Nanobody variants against a Bordetella type III secretion protein

Target, a type III secretion protein from Bordetella: MMPHTLPSPSLQVRELLQLLAHHYQLQRQWSKTVALLAALDALDAIDSQSLLALALGYLHQGEPRMALVTLDKRALRATPDAAGHLVRAQAMQALNRPDDARQAMRDYMALRAASCASATPP

Starting nanobody (VHH), numbered sequentially: ELQLVESGGGLVQAGGSLTVSCAASGFTFGLDIMHWSRQAPGKERELVATIDSLGLTDYADTVKGRFTISRDNAKNTLYLQMNSLKPEDTAMYYCAREVLHGILTEYWGQGTQVTVSG

Folding the sequences together gives this model.
């Protein structure tokens, strides 16, 4: 009845579903955001931007440990960006880990300082 | 809608002091970061000072010890106290706020001019 492996959604379907989740995220419909993105995560069909949205969604649902798991998964794929550090800081604050929250905020500020210094108007 | 309005710029003598302010409006979720940046004519925009909602501050080396960033959450206002001003501090000073509102979004004010003579 079912194949030996679950079929992965096509690239176009994954992109559409992640765009839909992005719209839910912007409307702050966090339960819909998490439901959709957690399903894509379970299928290993989720991109780095959507992992960040999923982590933020877990924070809004009071699930800071799941947010950290999601951020750690994202960090294995690429060096964390500024938004990733900010979501991590909020997760650490929610877990009552203030030194880790401060470190994440320092990492955020360091990336912002580097980005600002490299900007040159034409 | 988030808005940032700077004020308090002007002409000041070298060695003098000046405070610039930034009135912020709008609601944010969780932690945010506010900062002052400056841009002199013909130069790159430079991050001057940063403060987060946890009270952590950071300063560019060029202003450390002379400038103090602070925020008043009750008035939703950001401040930059500038002491021992030098002609090289002459620039347009911009307030900015980085918030996670669905996605990470950065808002900027229009700037306030600080000119240090002498």
């Amino acid at each position: 009845m079912m194949p030996h492996t679950l079929p992965s959604p096509s690239l176009q379907v994954r992109e559409l579903l992640q765009l839909l989740a992005h719209h839910y995220q912007l409307q702050r419909q966090w339960s819909k955001t998490v439901a959709l993105l957690a399903a894509l995560d379970a299928l290993d069909a989720i991109d780095s931007q959507s992992l960040l949205a999923l982590a933020l969604g877990y924070l809004h649902q009071g699930e800071p440990r799941m947010a950290l798991v999601t951020l750690d998964k994202r960090a294995l794929r690429a060096t964390p960006d500024a938004a990733g550090h900010l979501v991590r800081a909020q997760a650490m604050q929610a877990l009552n880990r203030p030194d880790d929250a401060r470190q994440a905020m320092r990492d955020y500020m360091a990336l912002r300082a580097a980005s600002c210094a490299s900007a040159t108007p034409p | 809608e988030l808005q940032l309005v700077e004020s308090g710029g002007g002409l000041v003598q070298a060695g003098g002091s000046l405070t610039v302010s930034c009135a912020a409006s709008g609601f944010t979720f969780g932690l945010d970061i506010m900062h002052w940046s400056r841009q002199a004519p013909g130069k790159e925009r430079e991050l001057v000072a940063t403060i987060d909602s946890l009270g952590l501050t950071d300063y560019a080396d060029t202003v450390k010890g002379r400038f103090t960033i602070s925020r008043d959450n009750a008035k939703n206002t950001l401040y930059l106290q500038m002491n021992s001003l030098k002609p090289e501090d002459t620039a347009m000073y911009y307030c900015a706020r980085e918030v996670l509102h669905g996605i990470l979004t950065e808002y900027w004010g229009q700037g306030t001019q600080v000119t240090v003579s002498g």

Every statement about binding here comes from a computed assessment of a predicted structure, and nothing is measured.

1. The starting nanobody is the first template, and the change is L31Y in CDR1. The leucine rests against target A89, Q90 and Q93, with a backbone hydrogen bond to Q90. The candidate is predicted to bind worse. It cannot be placed reliably on the target, so crowding by the larger ring is only a possible reason.

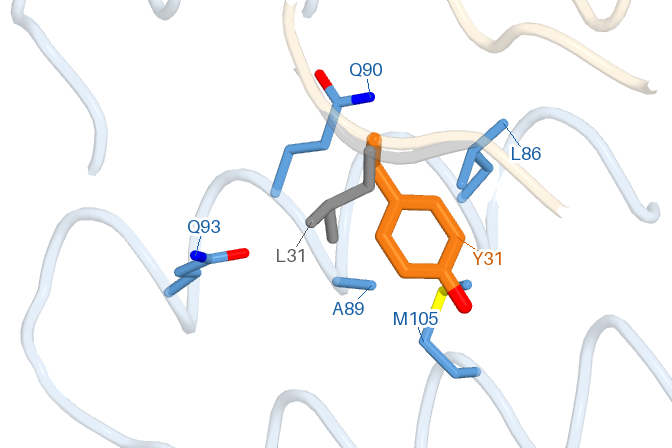
L31Y laid onto the template's pose near target A89, Q90 and Q93, with the old side chain gray, the new one orange and target residues blue. Throughout, dashed lines are the polar contacts of just the one model drawn; the text goes by what most predictions agree on, which may be fewer bonds.

2. E98W replaces a CDR3 glutamate that hydrogen-bonds to target Y108 and forms a salt bridge with target R112. Predicted affinity falls. The binding geometry is uncertain, but tryptophan is bulky and has no charge to pair with the arginine, either of which could matter.

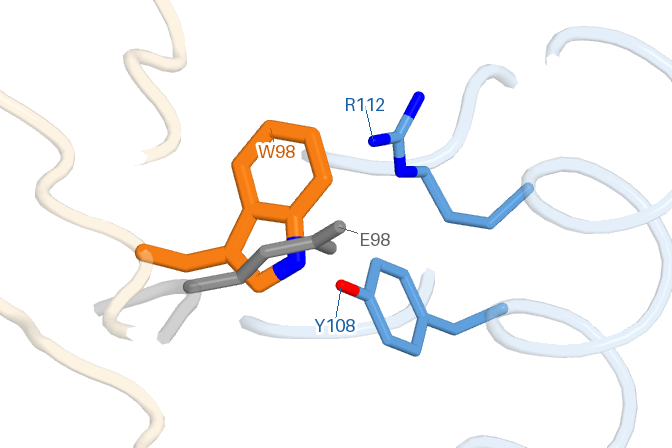
E98W beside target Y108 and R112.

3. L100A shortens a CDR3 leucine that nestles against target L56, L86 and V87. This candidate is predicted to bind worse, and no dependable complex emerges. A methyl group is probably too small to cover that hydrophobic patch.

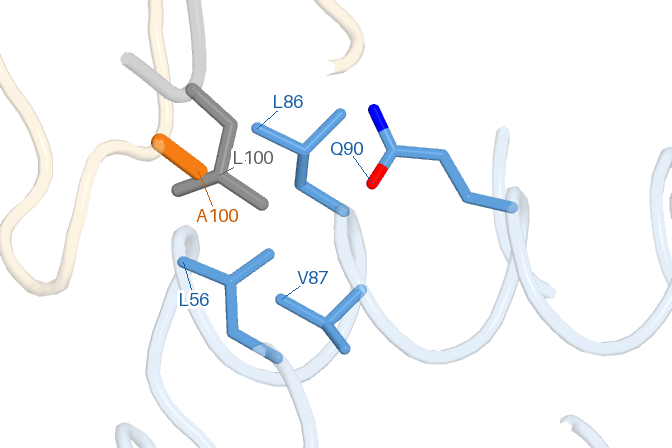
L100A with target L56, L86, V87 and Q90.

4. L56F and L100Q come together. The binder's L56, in CDR2, only grazes target R102 and R106, while its L100 lies on the hydrophobic patch. Predicted affinity drops, and the model settles on no clear placement. A polar amide on a nonpolar surface is a plausible cause, though the effects of the two changes cannot be separated.

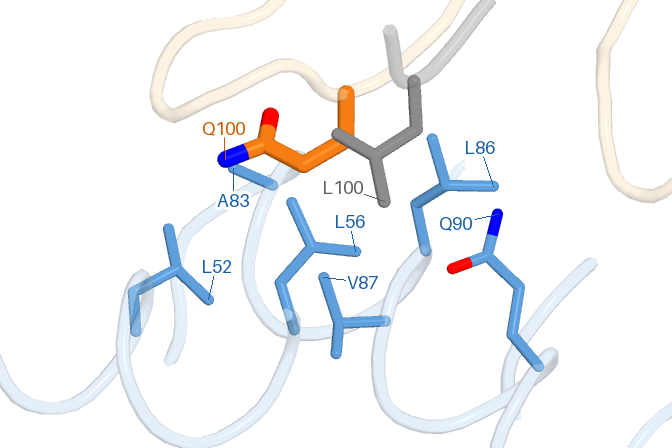
L100Q near target L56, A83, L86 and V87.

5. L31Q is paired with I103L in CDR3. In the template, L31 meets target A89, Q90 and Q93, and I103 meets target L26. Predicted affinity is about the same, so the template stays. Q31 hydrogen-bonds to target H60, and L103 just brushes target Q49. Elsewhere, binder L56 reaches target A101 and M105, binder D58 forms a salt bridge with target R106, and binder G102 loses its backbone bond to target Q25. The gains and losses may cancel.

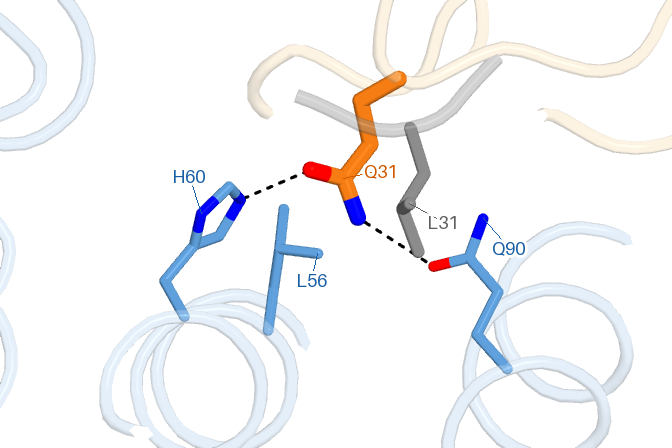
L31Q near target L56, H60 and Q90, with the old binder laid onto the new pose.

6. L100F puts an aromatic ring where leucine contacts target L56, L86 and V87. The candidate is predicted to bind worse and has no trustworthy bound structure. Since alanine also fares poorly, the patch seems to need a particular size and shape.

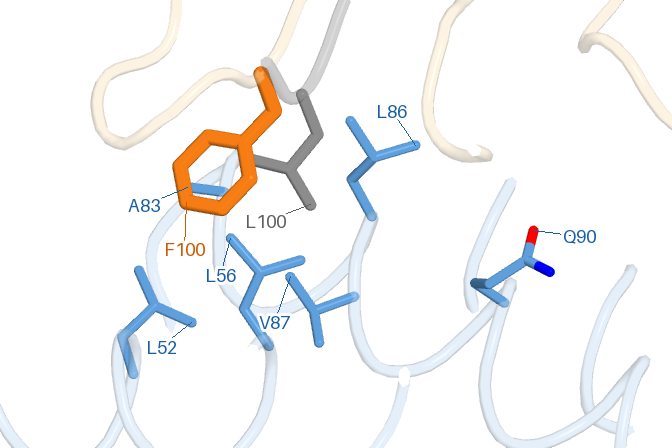
L100F among target L56, A83, L86 and V87.

7. H101V replaces a CDR3 histidine that leans on target R28 and hydrogen-bonds to it. Predicted affinity rises, and this candidate becomes the template. V101 touches target L26 and makes a backbone hydrogen bond to target Q25. Binder L31 also gains contact with target L56, binder S53 bonds to target Q90, and binder L56 meets target A101. The compact nonpolar side chain may let all three loops seat better.

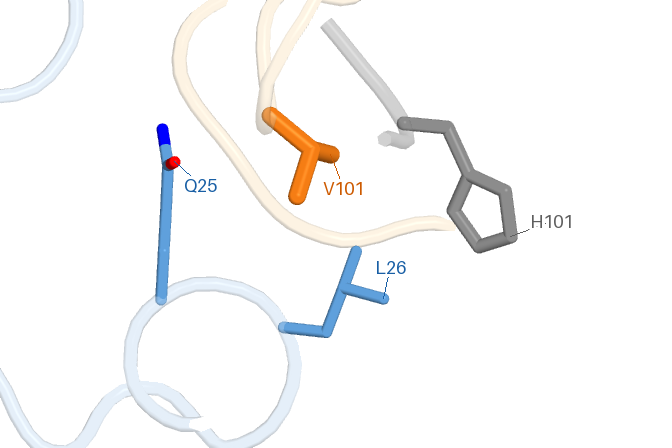
H101V by target Q25 and L26, with the old binder laid onto the new pose.

8. I33V and I103G trim two side chains. In this template, I33 of CDR1 sits against target L86, M105 and Y108, while I103 only skims target Q49. The pair is predicted to bind worse. V33 keeps target L86 and Y108 but loses M105, and G103 has no lasting contact. Reduced packing, a more flexible CDR3 or both could be responsible.

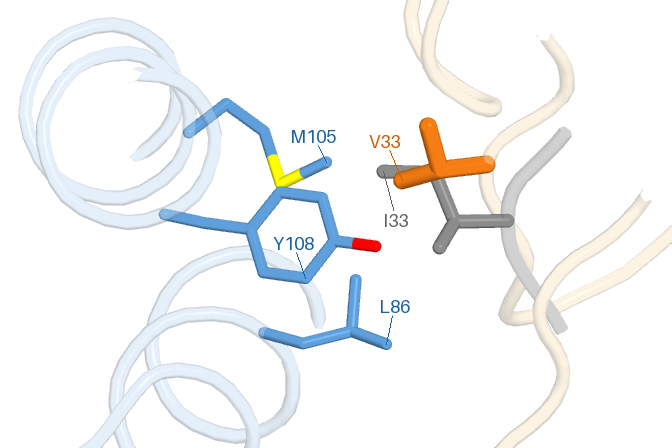
I33V with target L86, M105 and Y108.

9. D58N removes the charge from a CDR2 aspartate that touches target M109. Predicted affinity falls, even though N58 touches both M105 and M109 of the target. These contacts do not explain the result, although weaker attraction to nearby target R106 might.

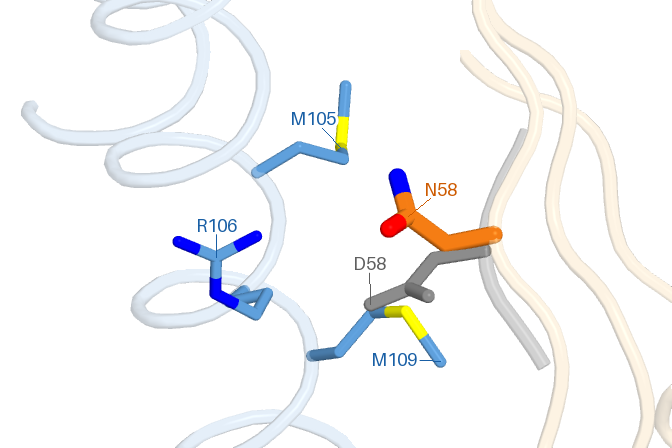
D58N near target M105, R106 and M109.

10. L100I moves the branch point of a side chain that now contacts target L56 and A83. The candidate is predicted to bind worse. I100 keeps both contacts and adds target L86. Binder D32 gains a backbone bond to target Q90, while binder L104 leaves target A82. The contacts give no clear cause, but the results at position 100 suggest a preference for leucine's shape.

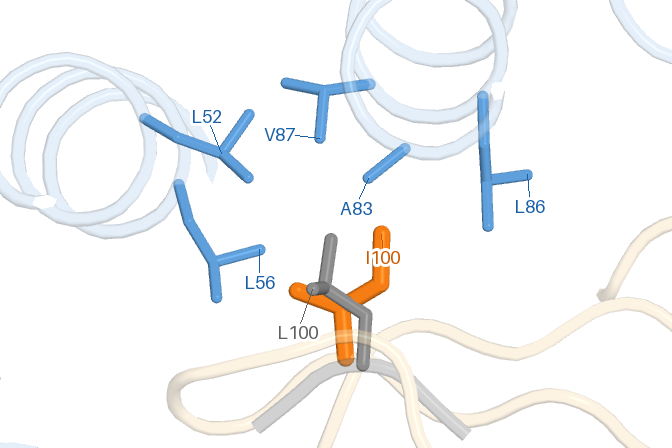
L100I among target L56, A83, L86 and V87.

11. L54G in CDR2 accompanies E98D. L54 lies against target Q90 and Q93, and E98 bonds to target Y108 and R112. This candidate is predicted to bind better, and both changes enter the template. G54 hardly reaches target Q93, while D98 preserves the hydrogen bond and salt bridge and also rests against target Y108. Binder E106 adds packing against target R112, but binder S53 loses its bond to target Q90, and binder L104 leaves target A82 and A83. A freer CDR2 turn or a better-fitting short acid may help, but neither is tested alone.

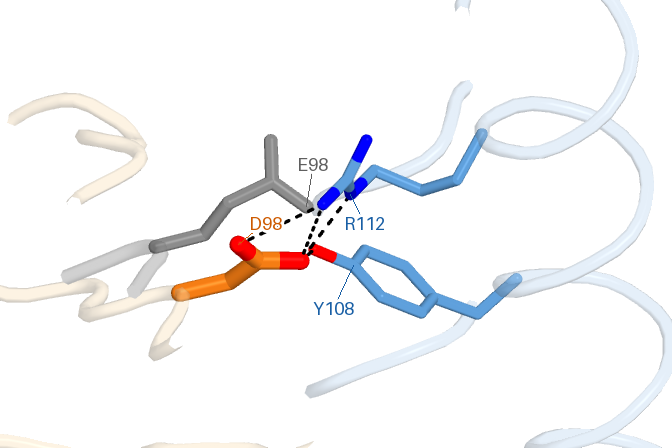
E98D beside target Y108 and R112.

12. D52I replaces a CDR2 aspartate that hydrogen-bonds to target Q93 and touches target M105. Predicted affinity rises sharply, making this the new template. I52 fits against target A89, Q90, Q93 and M105. Binder D32 and S53 gain backbone bonds to target Q90 and Q93 respectively, and binder L31 reaches target H60. Binder I33 loses target M105, and binder V101 loses target L26. The site probably suits a nonpolar side chain because a carboxylate is costly to strip of water with no positive partner there.

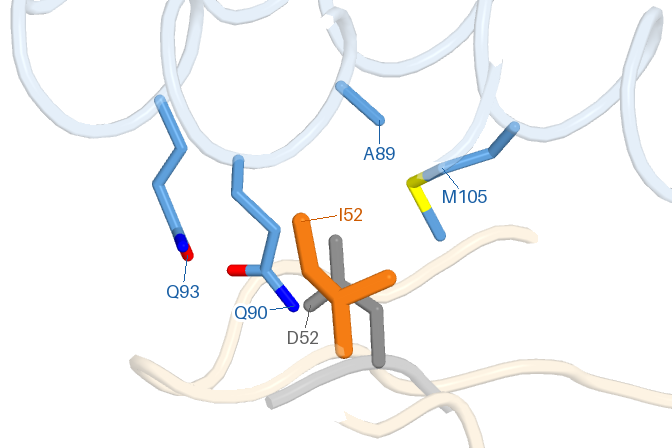
D52I with target A89, Q90, Q93 and M105.

13. S53N alters a CDR2 serine whose backbone bonds to target Q93. Predicted binding is essentially unchanged, and the template keeps serine. N53 retains that bond and adds packing and a backbone bond at target Q90, but binder D32 and I52 lose their contacts with Q90. Binder L31 trades target H60 for L86 and V87. The contacts appear to be redistributed without net benefit.

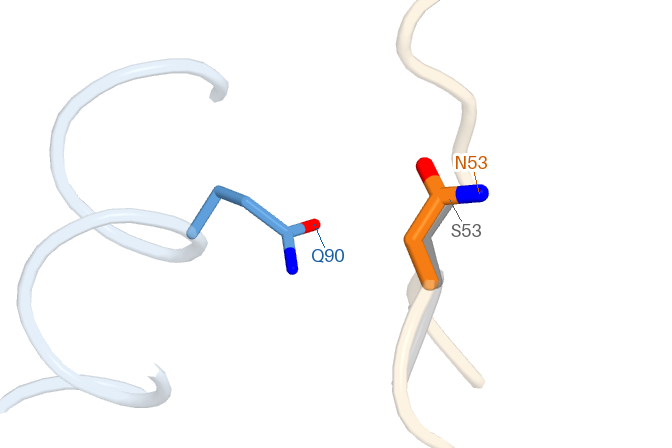
S53N next to target Q90.

14. L31N replaces a leucine that now lies against target L56, L59, H60 and Q90. The candidate is predicted to bind worse. N31 makes only a backbone bond to target Q90. Binder S53, G55 and L56 lose their backbone bonds to target Q93, although binder G54 gains one and binder V101 meets target W30. Lost packing may unsettle neighbouring CDR2. The longer glutamine of candidate 5 still reaches target H60, which may be why it is tolerated in that setting.

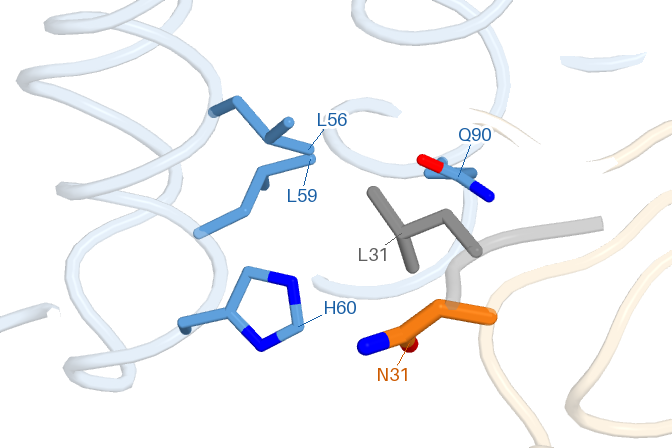
L31N near target L56, L59, H60 and Q90.

15. D98L and E106Y replace two CDR3 acids that form salt bridges with target R112, with D98 also hydrogen-bonding to target Y108. Predicted affinity falls steeply. L98 merely touches Y108, while Y106 lies along R112 and hydrogen-bonds to it. Binder Y94 gains contact with target P121, and binder L104 leaves target Y108. Removing both charged partners of the arginine is the likely cost, though neither change is isolated.

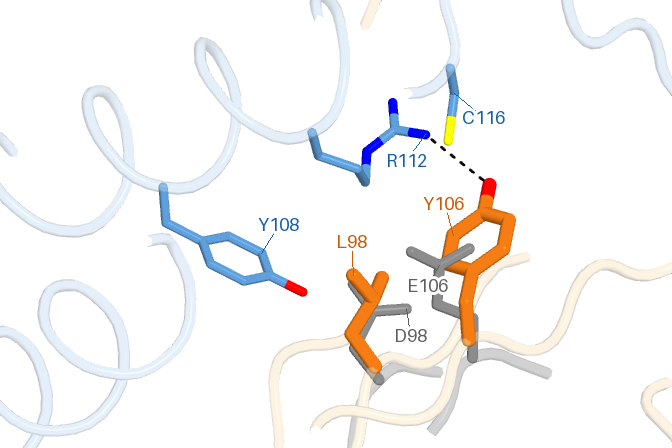
D98L and E106Y with target Y108, R112 and C116.

16. D58E lengthens an aspartate that now touches target R102 and forms a salt bridge with target R106. This candidate is predicted to bind worse. E58 keeps the bridge but lies against target M105 and R106 instead of R102. Binder F29 loses target R28, binder H35 loses target M109, and binder L104 shifts from target Y108 to A82. Taken with D58N, this suggests that both length and charge matter.

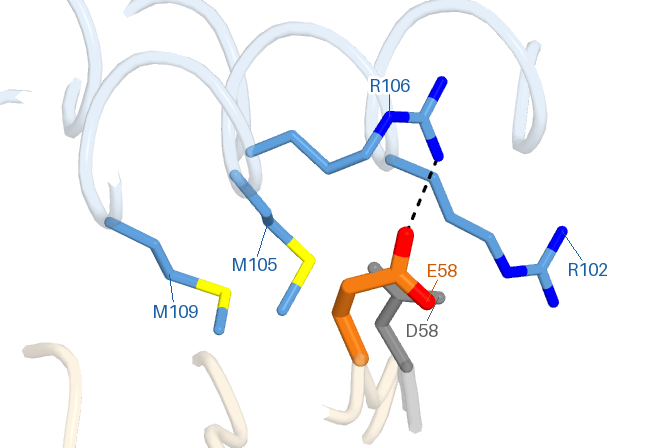
D58E among target R102, M105, R106 and M109.

17. E106V replaces a glutamate that rests on target R112 and pairs with its charge. Predicted affinity holds roughly level, and the template is retained. V106 still touches R112 without the salt bridge. That bridge seems dispensable while binder D98 supplies another, which hints that position 98 matters more in candidate 15.

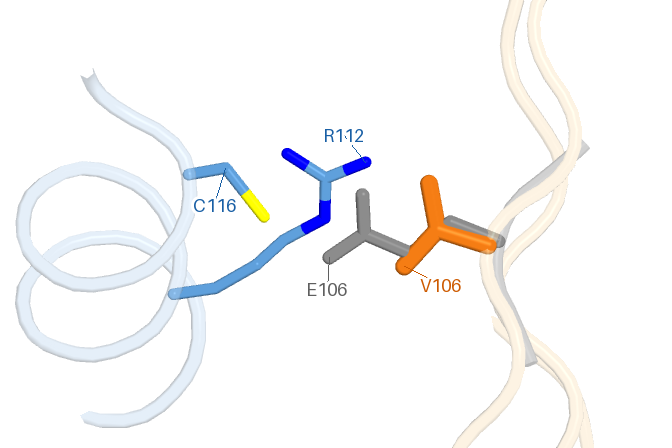
E106V beside target R112 and C116.

The best design overall is candidate 12, which carries D52I, L54G, E98D and H101V. It is predicted to bind far better than the starting nanobody, and its interface is modelled with confidence.

Final sequence: ELQLVESGGGLVQAGGSLTVSCAASGFTFGLDIMHWSRQAPGKERELVATIISGGLTDYADTVKGRFTISRDNAKNTLYLQMNSLKPEDTAMYYCARDVLVGILTEYWGQGTQVTVSG

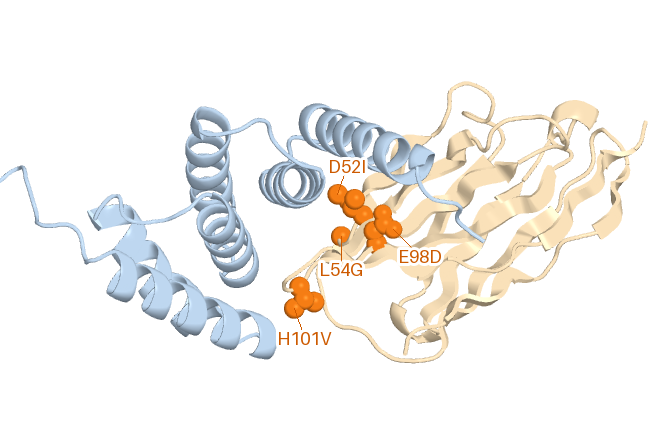
The whole final complex, with the target pale blue, the binder pale orange and the side chains that differ from the start as orange spheres.

The predictions favor a binder that covers the target's helices with closely fitting aliphatic side chains. These are isoleucine at 52 against target A89 and M105, leucine at 100 against target L56 and A83, and leucine at 31 against target L56, L59 and H60. Valine is preferred to histidine at 101, near target Q25. Isoleucine at 33 and glycine at 54 belong to the favored design, though the evidence for each comes from paired changes.

On the polar side, the predictions favor an acid at 98 facing target Y108 and R112, aspartate at 58 facing target R106, and CDR1 and CDR2 backbones placed to bond with target Q90 and Q93. Binder positions 53 and 106 allow some variation. The changes to avoid are shrinking, enlarging or rebranching L100, placing tyrosine or asparagine at 31, returning to aspartate at 52, neutralizing or lengthening D58, and leaving target R112 without an acidic partner at 98.